The target is 2-C-methyl-D-erythritol 4-phosphate cytidylyltransferase from Actinomycetota.

Target sequence: MAGVIVGERRHPSTGRTRDGAAACHGPVRSSFVAAALGPTWAVVVAAGQGSRFGGAKQYAPLAGRRVLDWSIDAARTAAAGVVLVVPARRVGTAEPAADVVVAGGATRSASVRAGLACVPDDAGVVVVHDAARPLASAGLFGRVVDAVRAGADAAVPGVPVVDTIRRRDGRPVERDQLVAVQTPQAFRAAALRGAHVGQPEATDDATLVEAAGGRVVVVPGDPCNRKITDPADLLLAERLLSEGR

Starting nanobody: QVQLQESGGGLVQPGGSLRLSCAASGLTSKDYAMGWFRQAPGKEREFVAMIYSGFSYADYADSVKGRFTISRDNGKNTVYLQMDSLKPEDTAVYYCAAADTYRYEKGSVALIDSWGQGTQVTVSS

Folding the sequences together gives this model.
């Protein structure tokens, strides 16, 4: 049975190159089929340059660990394998908590495509998560995966919009019908791969899936699942972690 | 003060169906979750299903997926649990439960803010 890469791996090849090169050896397709979706893989996107932060925010310390370490650990609770997408200069850095490390692209969508290329062909569900959301819980990852396994093409967390929202022309928007979306976002693997054909661009992958005709379900998110965008966000995240988040 | 009133319990044969209802009063937030837990004799209370105000998404325990369906009315203060293909192991007291949508974690008893009095479901073998 030649489908096994050295080391009897189900998802990665053998890696062991210091840059995670084994990581992009797409595994052989398994048989499929059927009604049951294959395993869940996570793509943790950590490729941002962090200009407002004075550096790459996903590498900043948070409660004694890097911001991205929290995100990888949470993703691991719901995924059989984790692809970490990093800035090109970091590809050579050892990342033992990830199964695959790959360089991102010039945009978020390109970085997701780079990670998706390293997800095994037999994966049934792909979770895309921003590394800069270190407080996303295992329960939230499970919720979005469950929604996809129940039949959605995409599942995204939503939280209340707290500010009054107006259009640029000044007209108000009824915010009670709105949510602010977060990651992790889960996808049926075939739907996500299909949505990226032609290399489209969007701020999140659910938008691409919906544009391709997929069904997107919104699930309850977590208001504490903030994106780290400036140093004040780190201080708040430290506080939330010390209070048992 | 949130109050929850269950109804619809009873005795059914294996393979049968029941529909439970839970009417809520005193809800002070529109961001609430309502659902069902159950407790068999000698066992701990366990999660069954939860629906979240404003979302079409519902959580289910693995043991009931595909057999039970949780729903709510347009007025949003009454939640239903349709139980199909009932088995003897579904025998339990079923409790309506309410929690905050955004603080609740699936399966948690400790995060439930309010409980109903319970309604007995018995599936005779």
């Amino acid at each position: 049975m030649a489908g096994v890469i050295v080391g009897e791996r189900r998802h990665p090849s053998t890696g062991r190159t210091r840059d995670g090169a084994a990581a992009c050896h797409g595994p052989v397709r398994s048989s499929f089929v059927a009604a049951a979706l294959g395993p869940t893989w996570a793509v943790v996107v950590a490729a941002g340059q962090g200009s407002r932060f004075g550096g790459a925010k996903q590498y900043a310390p948070l409660a004694g660990r890097r911001v991205l370490d929290w995100s990888i650990d949470a993703a691991r609770t719901a995924a059989a394998g984790v692809v970490l997408v990093v800035p090109a200069r970091r590809v050579g850095t050892a990342e033992p908590a990830a199964d695959v490390v790959v360089a991102g692209g010039a945009t978020r969508s390109a970085s997701v495509r780079a990670g998706l290329a390293c997800v095994p062909d037999d994966a049934g569900v792909v979770v895309v998560h921003d590394a800069a959301r270190p407080l996303a819980s295992a329960g939230l990852f499970g919720r979005v995966v469950d929604a996809v396994r129940a039949g959605a093409d995409a599942a995204v967390p939503g939280v209340p919009v707290v500010d009054t929202i107006r259009r640029r022309d000044g007209r108000p928007v009824e915010r009670d019908q709105l949510v602010a979306v977060q990651t992790p976002q889960a996808f049926r693997a075939a739907a996500l791969r299909g949505a990226h054909v032609g290399q489209p661009e969007a701020t999140d992958d659910a938008t691409l899936v919906e544009a391709a005709g997929g069904r997107v379900v919104v699930v309850p998110g977590d208001p504490c699942n903030r994106k780290i965008t400036d140093p004040a966000d780190l201080l708040l995240a430290e506080r939330l972690l010390s209070e048992g988040r | 003060q949130v109050q929850l009133q269950e109804s619809g319990g009873g005795l059914v044969q294996p393979g049968g169906s029941l529909r439970l209802s839970c009417a809520a009063s005193g809800l002070t937030s529109k961001d609430y979750a309502m659902g069902w837990f159950r407790q068999a004799p000698g066992k701990e209370r366990e999660f069954v299903a939860m629906i979240y105000s404003g979302f079409s998404y519902a959580d289910y325990a693995d043991s009931v997926k595909g057999r039970f369906t949780i729903s709510r009315d347009n007025g949003k203060n009454t939640v239903y649990l349709q139980m199909d293909s009932l088995k003897p192991e579904d025998t339990a007291v079923y409790y309506c439960a309410a929690a905050d949508t955004y603080r609740y974690e699936k399966g948690s008893v400790a995060l439930i803010d309010s409980w109903g009095q319970g309604t007995q479901v018995t599936v005779s073998s």

All structures and effects here are computed, not measured, with outcomes reflecting how the predicted interface scores.

The first mutant changes D to E at position 59, in the binder's CDR2. It scores above the starting design and becomes the incumbent, on which further substitutions are made. Both acids form a salt bridge with target R143, but glutamate's extra methylene may make the reach easier. Binder Y57 also gains contact with target P220.

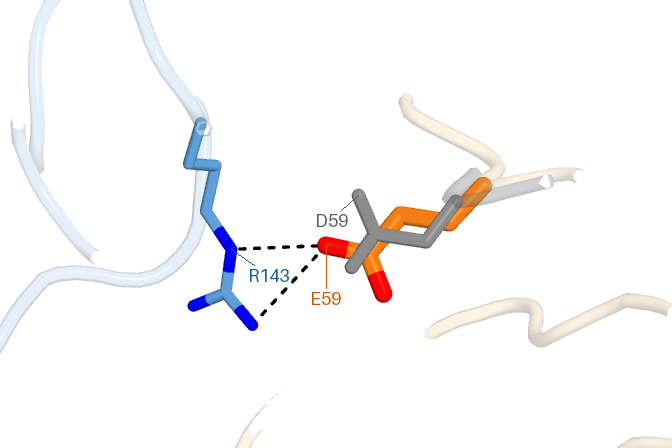
D to E at position 59 beside target R143, with the old side chain gray, the new one orange and target residues blue. Throughout, dashed lines are the polar contacts of just the one model drawn; some don't hold up in repeat predictions, and the text doesn't count them.

Changing S to A at position 56 and E to D at position 59 gives a mutant that scores below the incumbent. Position 56 loses a faint contact with target V217. The salt bridge at 59 also goes, leaving the aspartate near target D146, where like charges may repel. E59 stays.

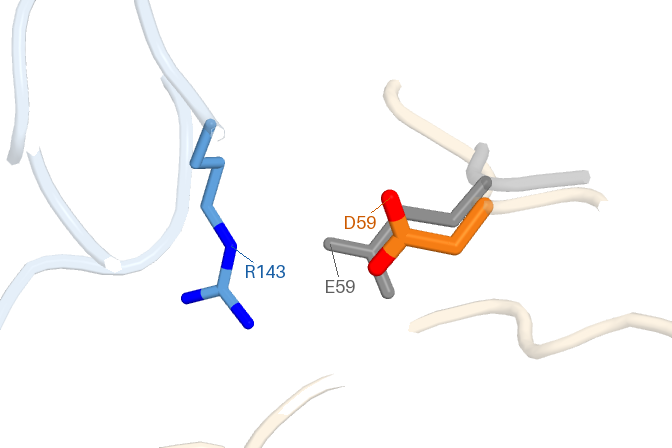
E to D at position 59, with target R143.

With Y to F at position 52 in CDR2 and D to N at position 100 in CDR3, the binder scores above the incumbent, and both substitutions are kept. Without the hydroxyl, F52 gives up a hydrogen bond to target R143 but still rests against target P220. Position 100 makes no consistent contact before or after, so the contacts do not explain the gain.

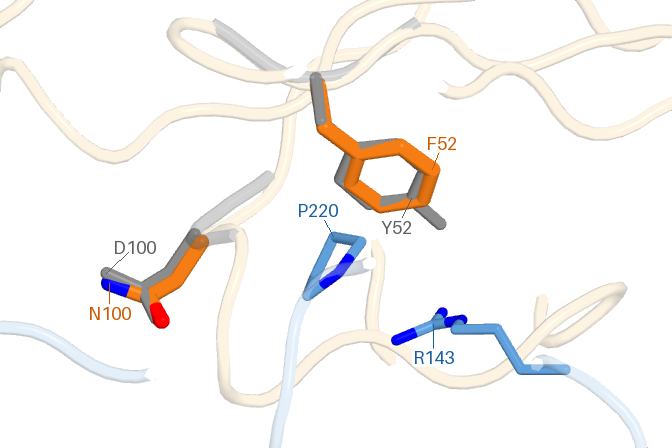
Y to F at position 52 and D to N at position 100, with target R143 and P220.

The next mutant pairs F to R at position 55 with Y to V at position 102, and scores far below the incumbent. No reliable placement on the target is predicted. In the incumbent, F55 in CDR2 covers target V218, V219 and P220, while Y102 in CDR3 lies against target V159, P160, P220 and P223. A charged side chain and a small branched one are probably poor replacements for rings on this nonpolar surface.

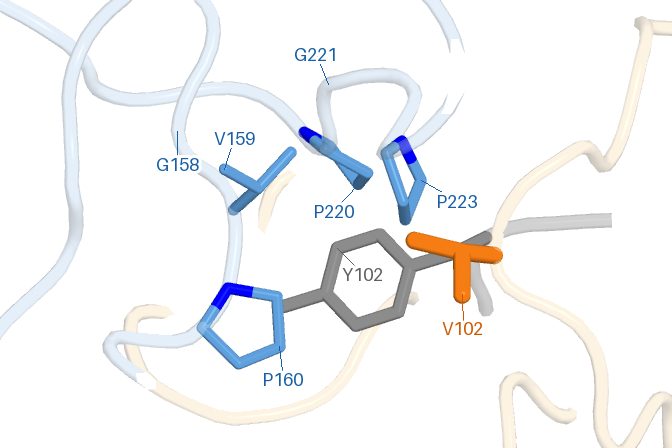
Y to V at position 102, laid onto the incumbent's pose near target V159, P160, P220 and P223.

Four substitutions come together: F to Y at position 52, Y to F at position 57, T to M at position 101 and Y to Q at position 102. The result scores far below the incumbent. In CDR2, Y52 recovers its hydrogen bond to target R143, and F57 adds target V217 to its contacts. In CDR3, M101 leaves target P220, and Q102 retains only target P223. The CDR3 losses are the likelier cause, though nothing is isolated.

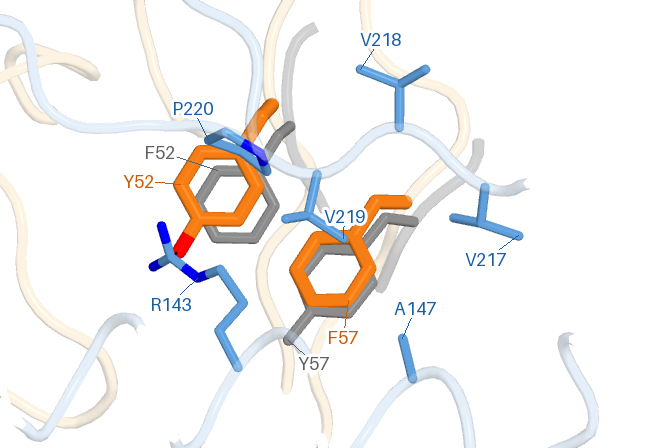
Y to F at position 57 and F to Y at position 52, with target R143, A147 and V217 through P220.

Combining F to L at position 52 with T to V at position 101 scores far below the incumbent. Both original residues lean on target P220, whereas the mutant cannot be placed with confidence. Since both replacements are nonpolar, hydrophobicity alone seems insufficient around this proline, and shape may matter too.

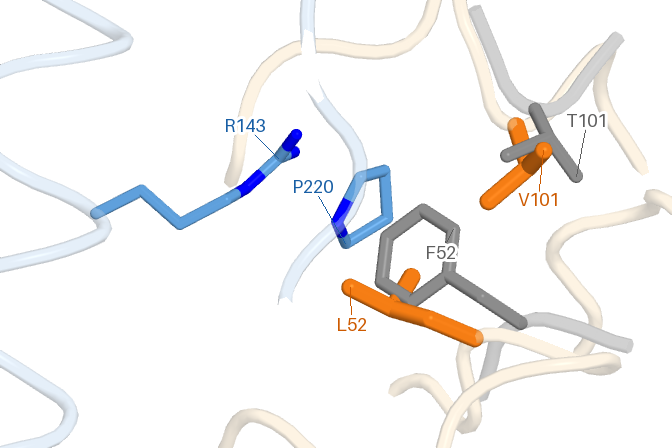
F to L at position 52 and T to V at position 101, with target R143 and P220.

Another mutant carries S to D at position 56, Y to F at position 57, T to Q at position 101 and E to W at position 105. It scores above the incumbent, and all four substitutions carry forward. Where E105 had no lasting contact, W105 in CDR3 lies against target G139, L140, R143 and D222. The backbone of binder Y104 also gains a hydrogen bond to target R143, although binder Y102 loses target V159.

Among the other changes, F57 keeps the tyrosine's contacts with target R143, A147, V219 and P220, while D56 and Q101 only graze the target. The broad tryptophan ring, well suited to a helix face left open by glycine, is a plausible contributor, but this mutant alone cannot assign the credit.

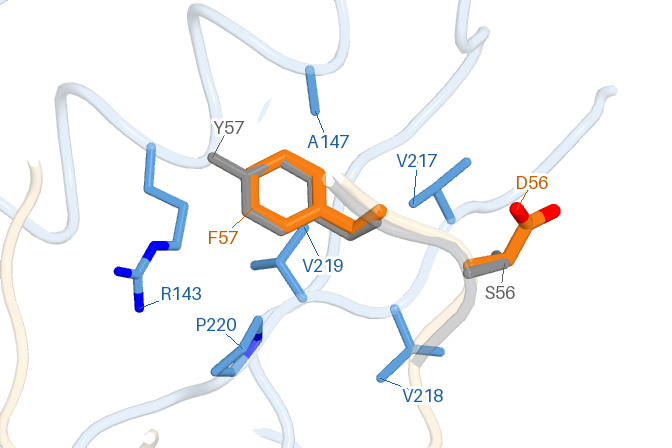
Y to F at position 57 and S to D at position 56, with target R143, A147 and V217 through P220.

After F to M at position 52 and Y to H at position 102, the binder scores far below the incumbent. Its position on the target becomes uncertain. The incumbent's F52 contacts target R143 and P220, and its Y102 meets target P160, P220 and P223. Aromatic faces stack well on proline, and a flexible methionine and a smaller, more polar histidine may not reproduce that fit.

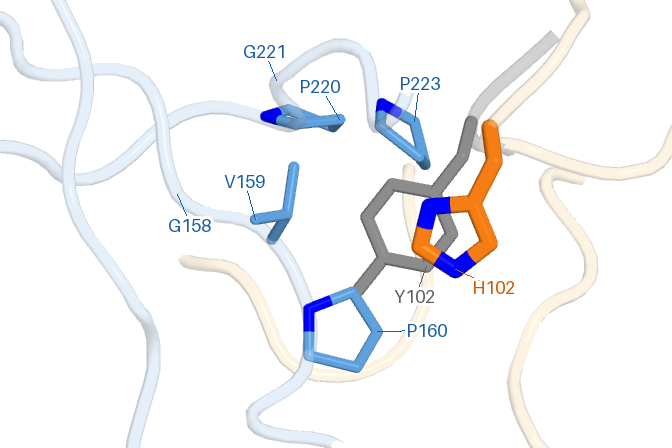
Y to H at position 102, laid onto the incumbent's pose near target P160, P220 and P223.

Pairing F to M at position 52 with Y to F at position 102 scores below the incumbent. F102 keeps all three target prolines, and M52 holds target P220 but loses R143. Binder Q101 also settles against that proline. This mutant differs from the previous one only at 102, so its milder loss shows that phenylalanine suits the site better than histidine in this background. The remaining deficit could come from the methionine, the missing hydroxyl or both.

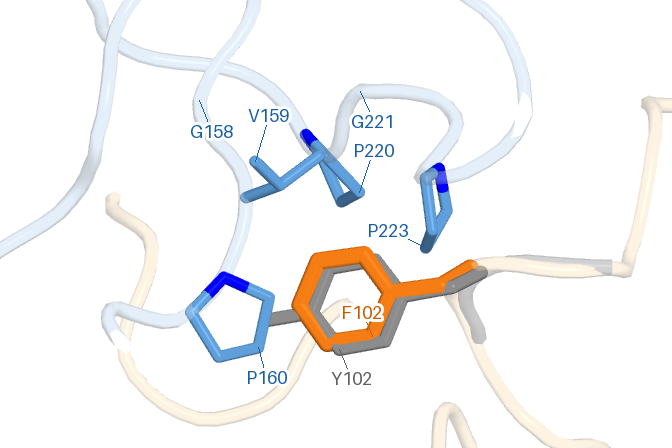
Y to F at position 102, with target P160, P220 and P223.

A mutant with K to Y at position 30 and D to W at position 56 scores far below the incumbent. No dependable complex is predicted. Beforehand, K30 in CDR1 merely brushes target D176, as D56 does target V217, so these contacts hardly explain so large a drop. Bulky rings may be hard to accommodate at the rim.

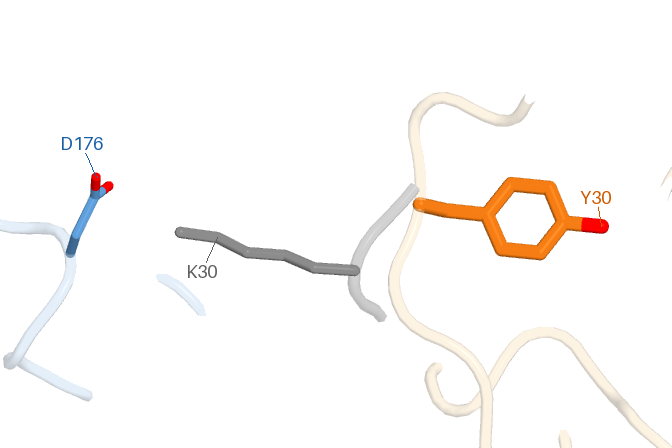
K to Y at position 30, laid onto the incumbent's pose beside target D176.

Next come D to T at position 56, F to Y at position 57, A to G at position 99 and K to R at position 106. Together they score far below the incumbent. Contacts at 56 and 57 change little, and position 99 still has no regular partner. R106, despite keeping the positive charge, loses the salt bridge to target D146. Target R143 also loses its packing with binder F52 and its hydrogen bond to binder Y104. A weakened predicted hold on this target helix may account for the drop.

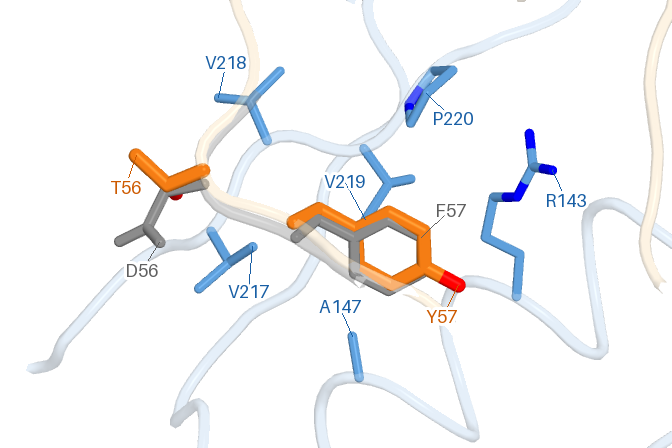
F to Y at position 57 and D to T at position 56, with target R143, A147 and V217 through P220.

Substituting F to R at position 55 and W to Q at position 105 yields a binder that scores far below the incumbent. It has no trustworthy placement. The original rings cover separate target patches, V218 through P220 and the area around G139 and L140, so polar replacements probably sacrifice nonpolar burial at both.

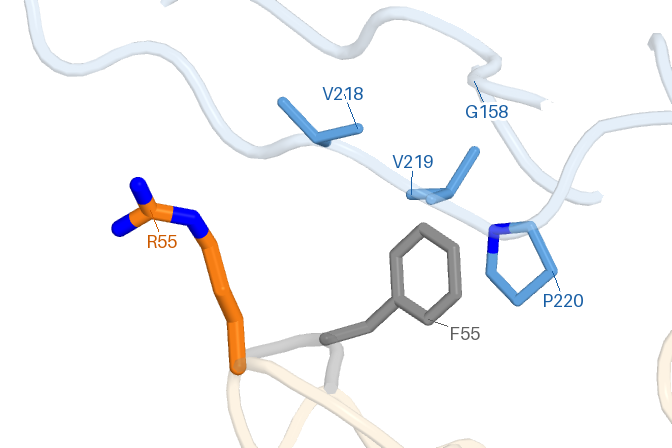
F to R at position 55, laid onto the incumbent's pose near target G158, V218, V219 and P220.

The combination of D to N at position 31, F to H at position 55, Y to E at position 102 and Y to F at position 104 scores far below the incumbent. The predicted arrangement is too uncertain to yield contacts. In the incumbent, D31 has no stable target partner and Y104 bonds through its backbone. Suspicion therefore falls on H55 and E102, which bring polarity and charge to positions facing the target's valines and prolines.

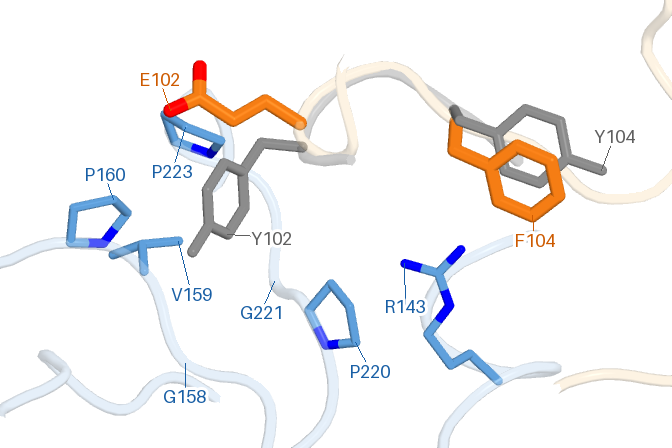
Y to E at position 102 and Y to F at position 104, laid onto the incumbent's pose near target R143, P160, P220 and P223.

On its own, W to F at position 105 scores below the incumbent. The binder shifts, and the smaller ring touches target S137 and G139 while giving up L140, R143 and D222. This isolates a preference for tryptophan, probably because its double ring can span the target's helix and the neighboring loop.

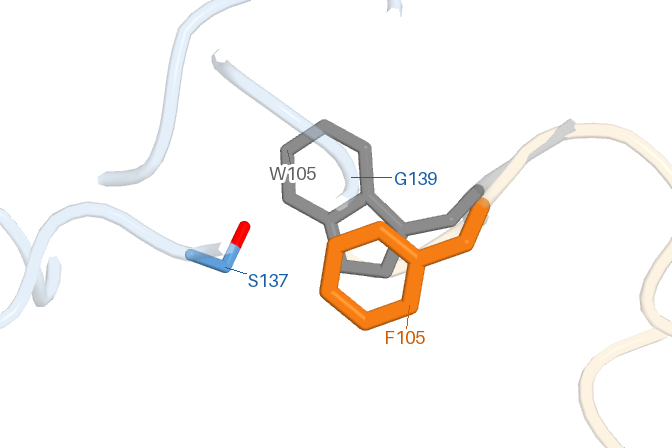
W to F at position 105, with the old binder laid onto the new pose beside target S137 and G139.

With Y to P at position 102 and Y to R at position 104, the mutant scores far below the incumbent. Where it would sit is unresolved. Proline removes the aromatic face that meets the three target prolines, and may also distort the CDR3 backbone that bonds to target R143. Arginine at 104 could add repulsion from that same residue.

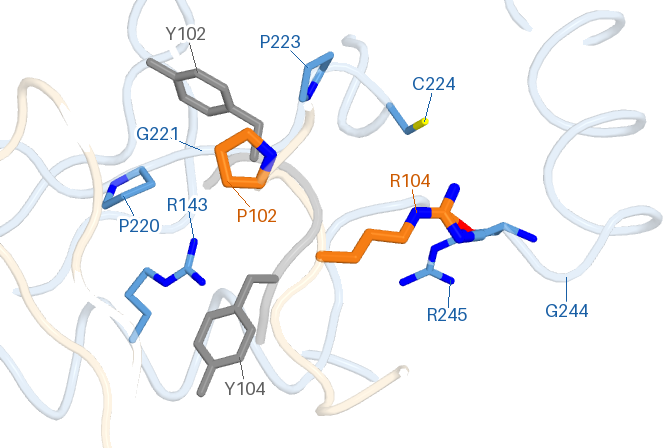
Y to P at position 102 and Y to R at position 104, with target residues including R143, P220 and P223.

Changing F to L at position 55 alongside Y to N at position 102 scores far below the incumbent. No convincing binding geometry emerges. Both rings had contacted target P220, and although leucine remains hydrophobic, it and the short, polar asparagine probably cover too little of that surface.

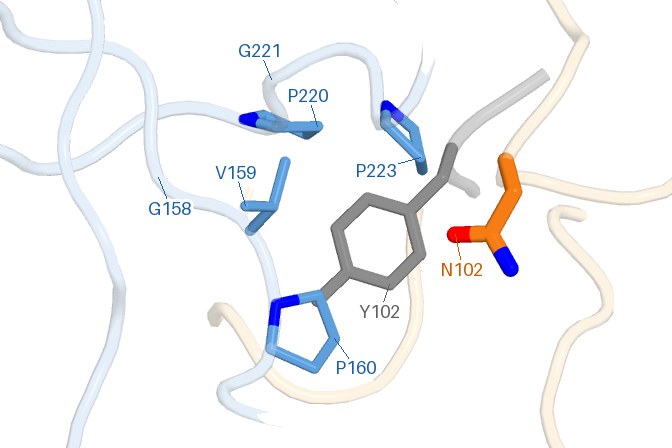
Y to N at position 102, with target P160, P220 and P223.

A mutant bearing F to W at position 55 and Y to W at position 104 scores far below the incumbent. W55 keeps the old contacts and adds target G158 and V179, but the binder moves. Position 104 loses its hydrogen bond to target R143, binder F57 loses target A147, binder Y102 loses target P220, and binder E59 approaches the like charge of target D146. Extra bulk seems to buy local contact at the expense of the wider fit.

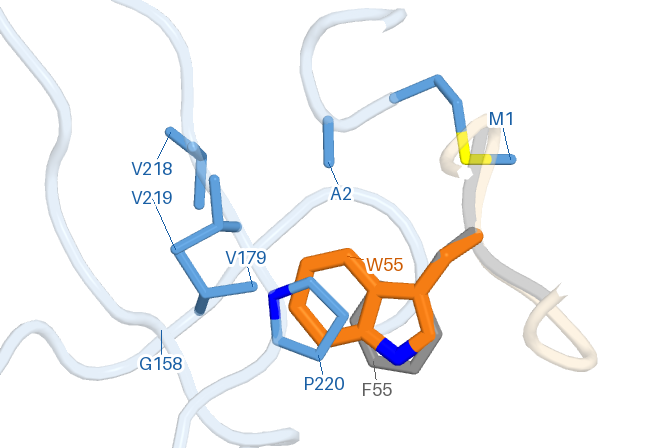
F to W at position 55, with the old binder laid onto the new pose near target G158, V179 and V218 through P220.

The best design overall is the seventh mutant, which scores far above the start and has a confidently predicted interface. It differs from the start by carrying F52, D56, F57, E59, N100, Q101 and W105.

Final nanobody: QVQLQESGGGLVQPGGSLRLSCAASGLTSKDYAMGWFRQAPGKEREFVAMIFSGFDFAEYADSVKGRFTISRDNGKNTVYLQMDSLKPEDTAVYYCAAANQYRYWKGSVALIDSWGQGTQVTVSS

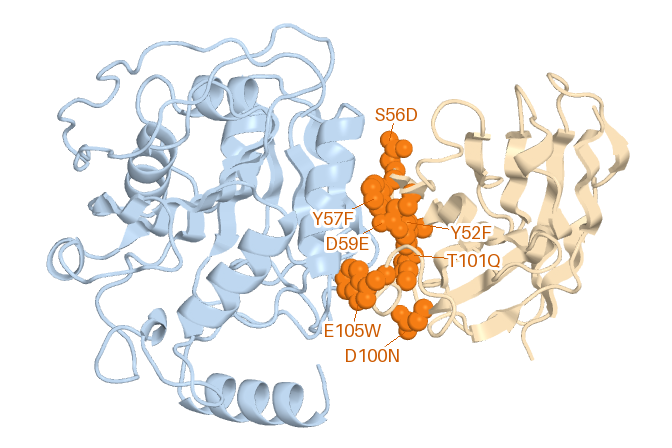
The whole final complex, with the target pale blue, the binder pale orange and side chains that differ from the start as orange spheres.

The predictions favor a binder that surrounds target P220 with aromatic rings: F52 and F57 extending toward target R143, F55 over target V218 and V219, and Y102 against target P160 and P223. They also favor tryptophan at 105, covering the target helix at G139 and L140. The preferred polar contacts lie along that helix, where binder E59 and the backbone of Y104 engage target R143, and binder K106 pairs with target D146.

They disfavor mutants with small, polar or charged residues at binder positions 55 and 102, nonaromatic residues at 52, a smaller side chain at 105, or arginine at 106. Added bulk at 30 and 56, or at 55 and 104, also fares poorly. Most of these warnings come from combined substitutions, so the clearest individual preferences are glutamate over aspartate at 59, phenylalanine over histidine at 102, and tryptophan over phenylalanine at 105.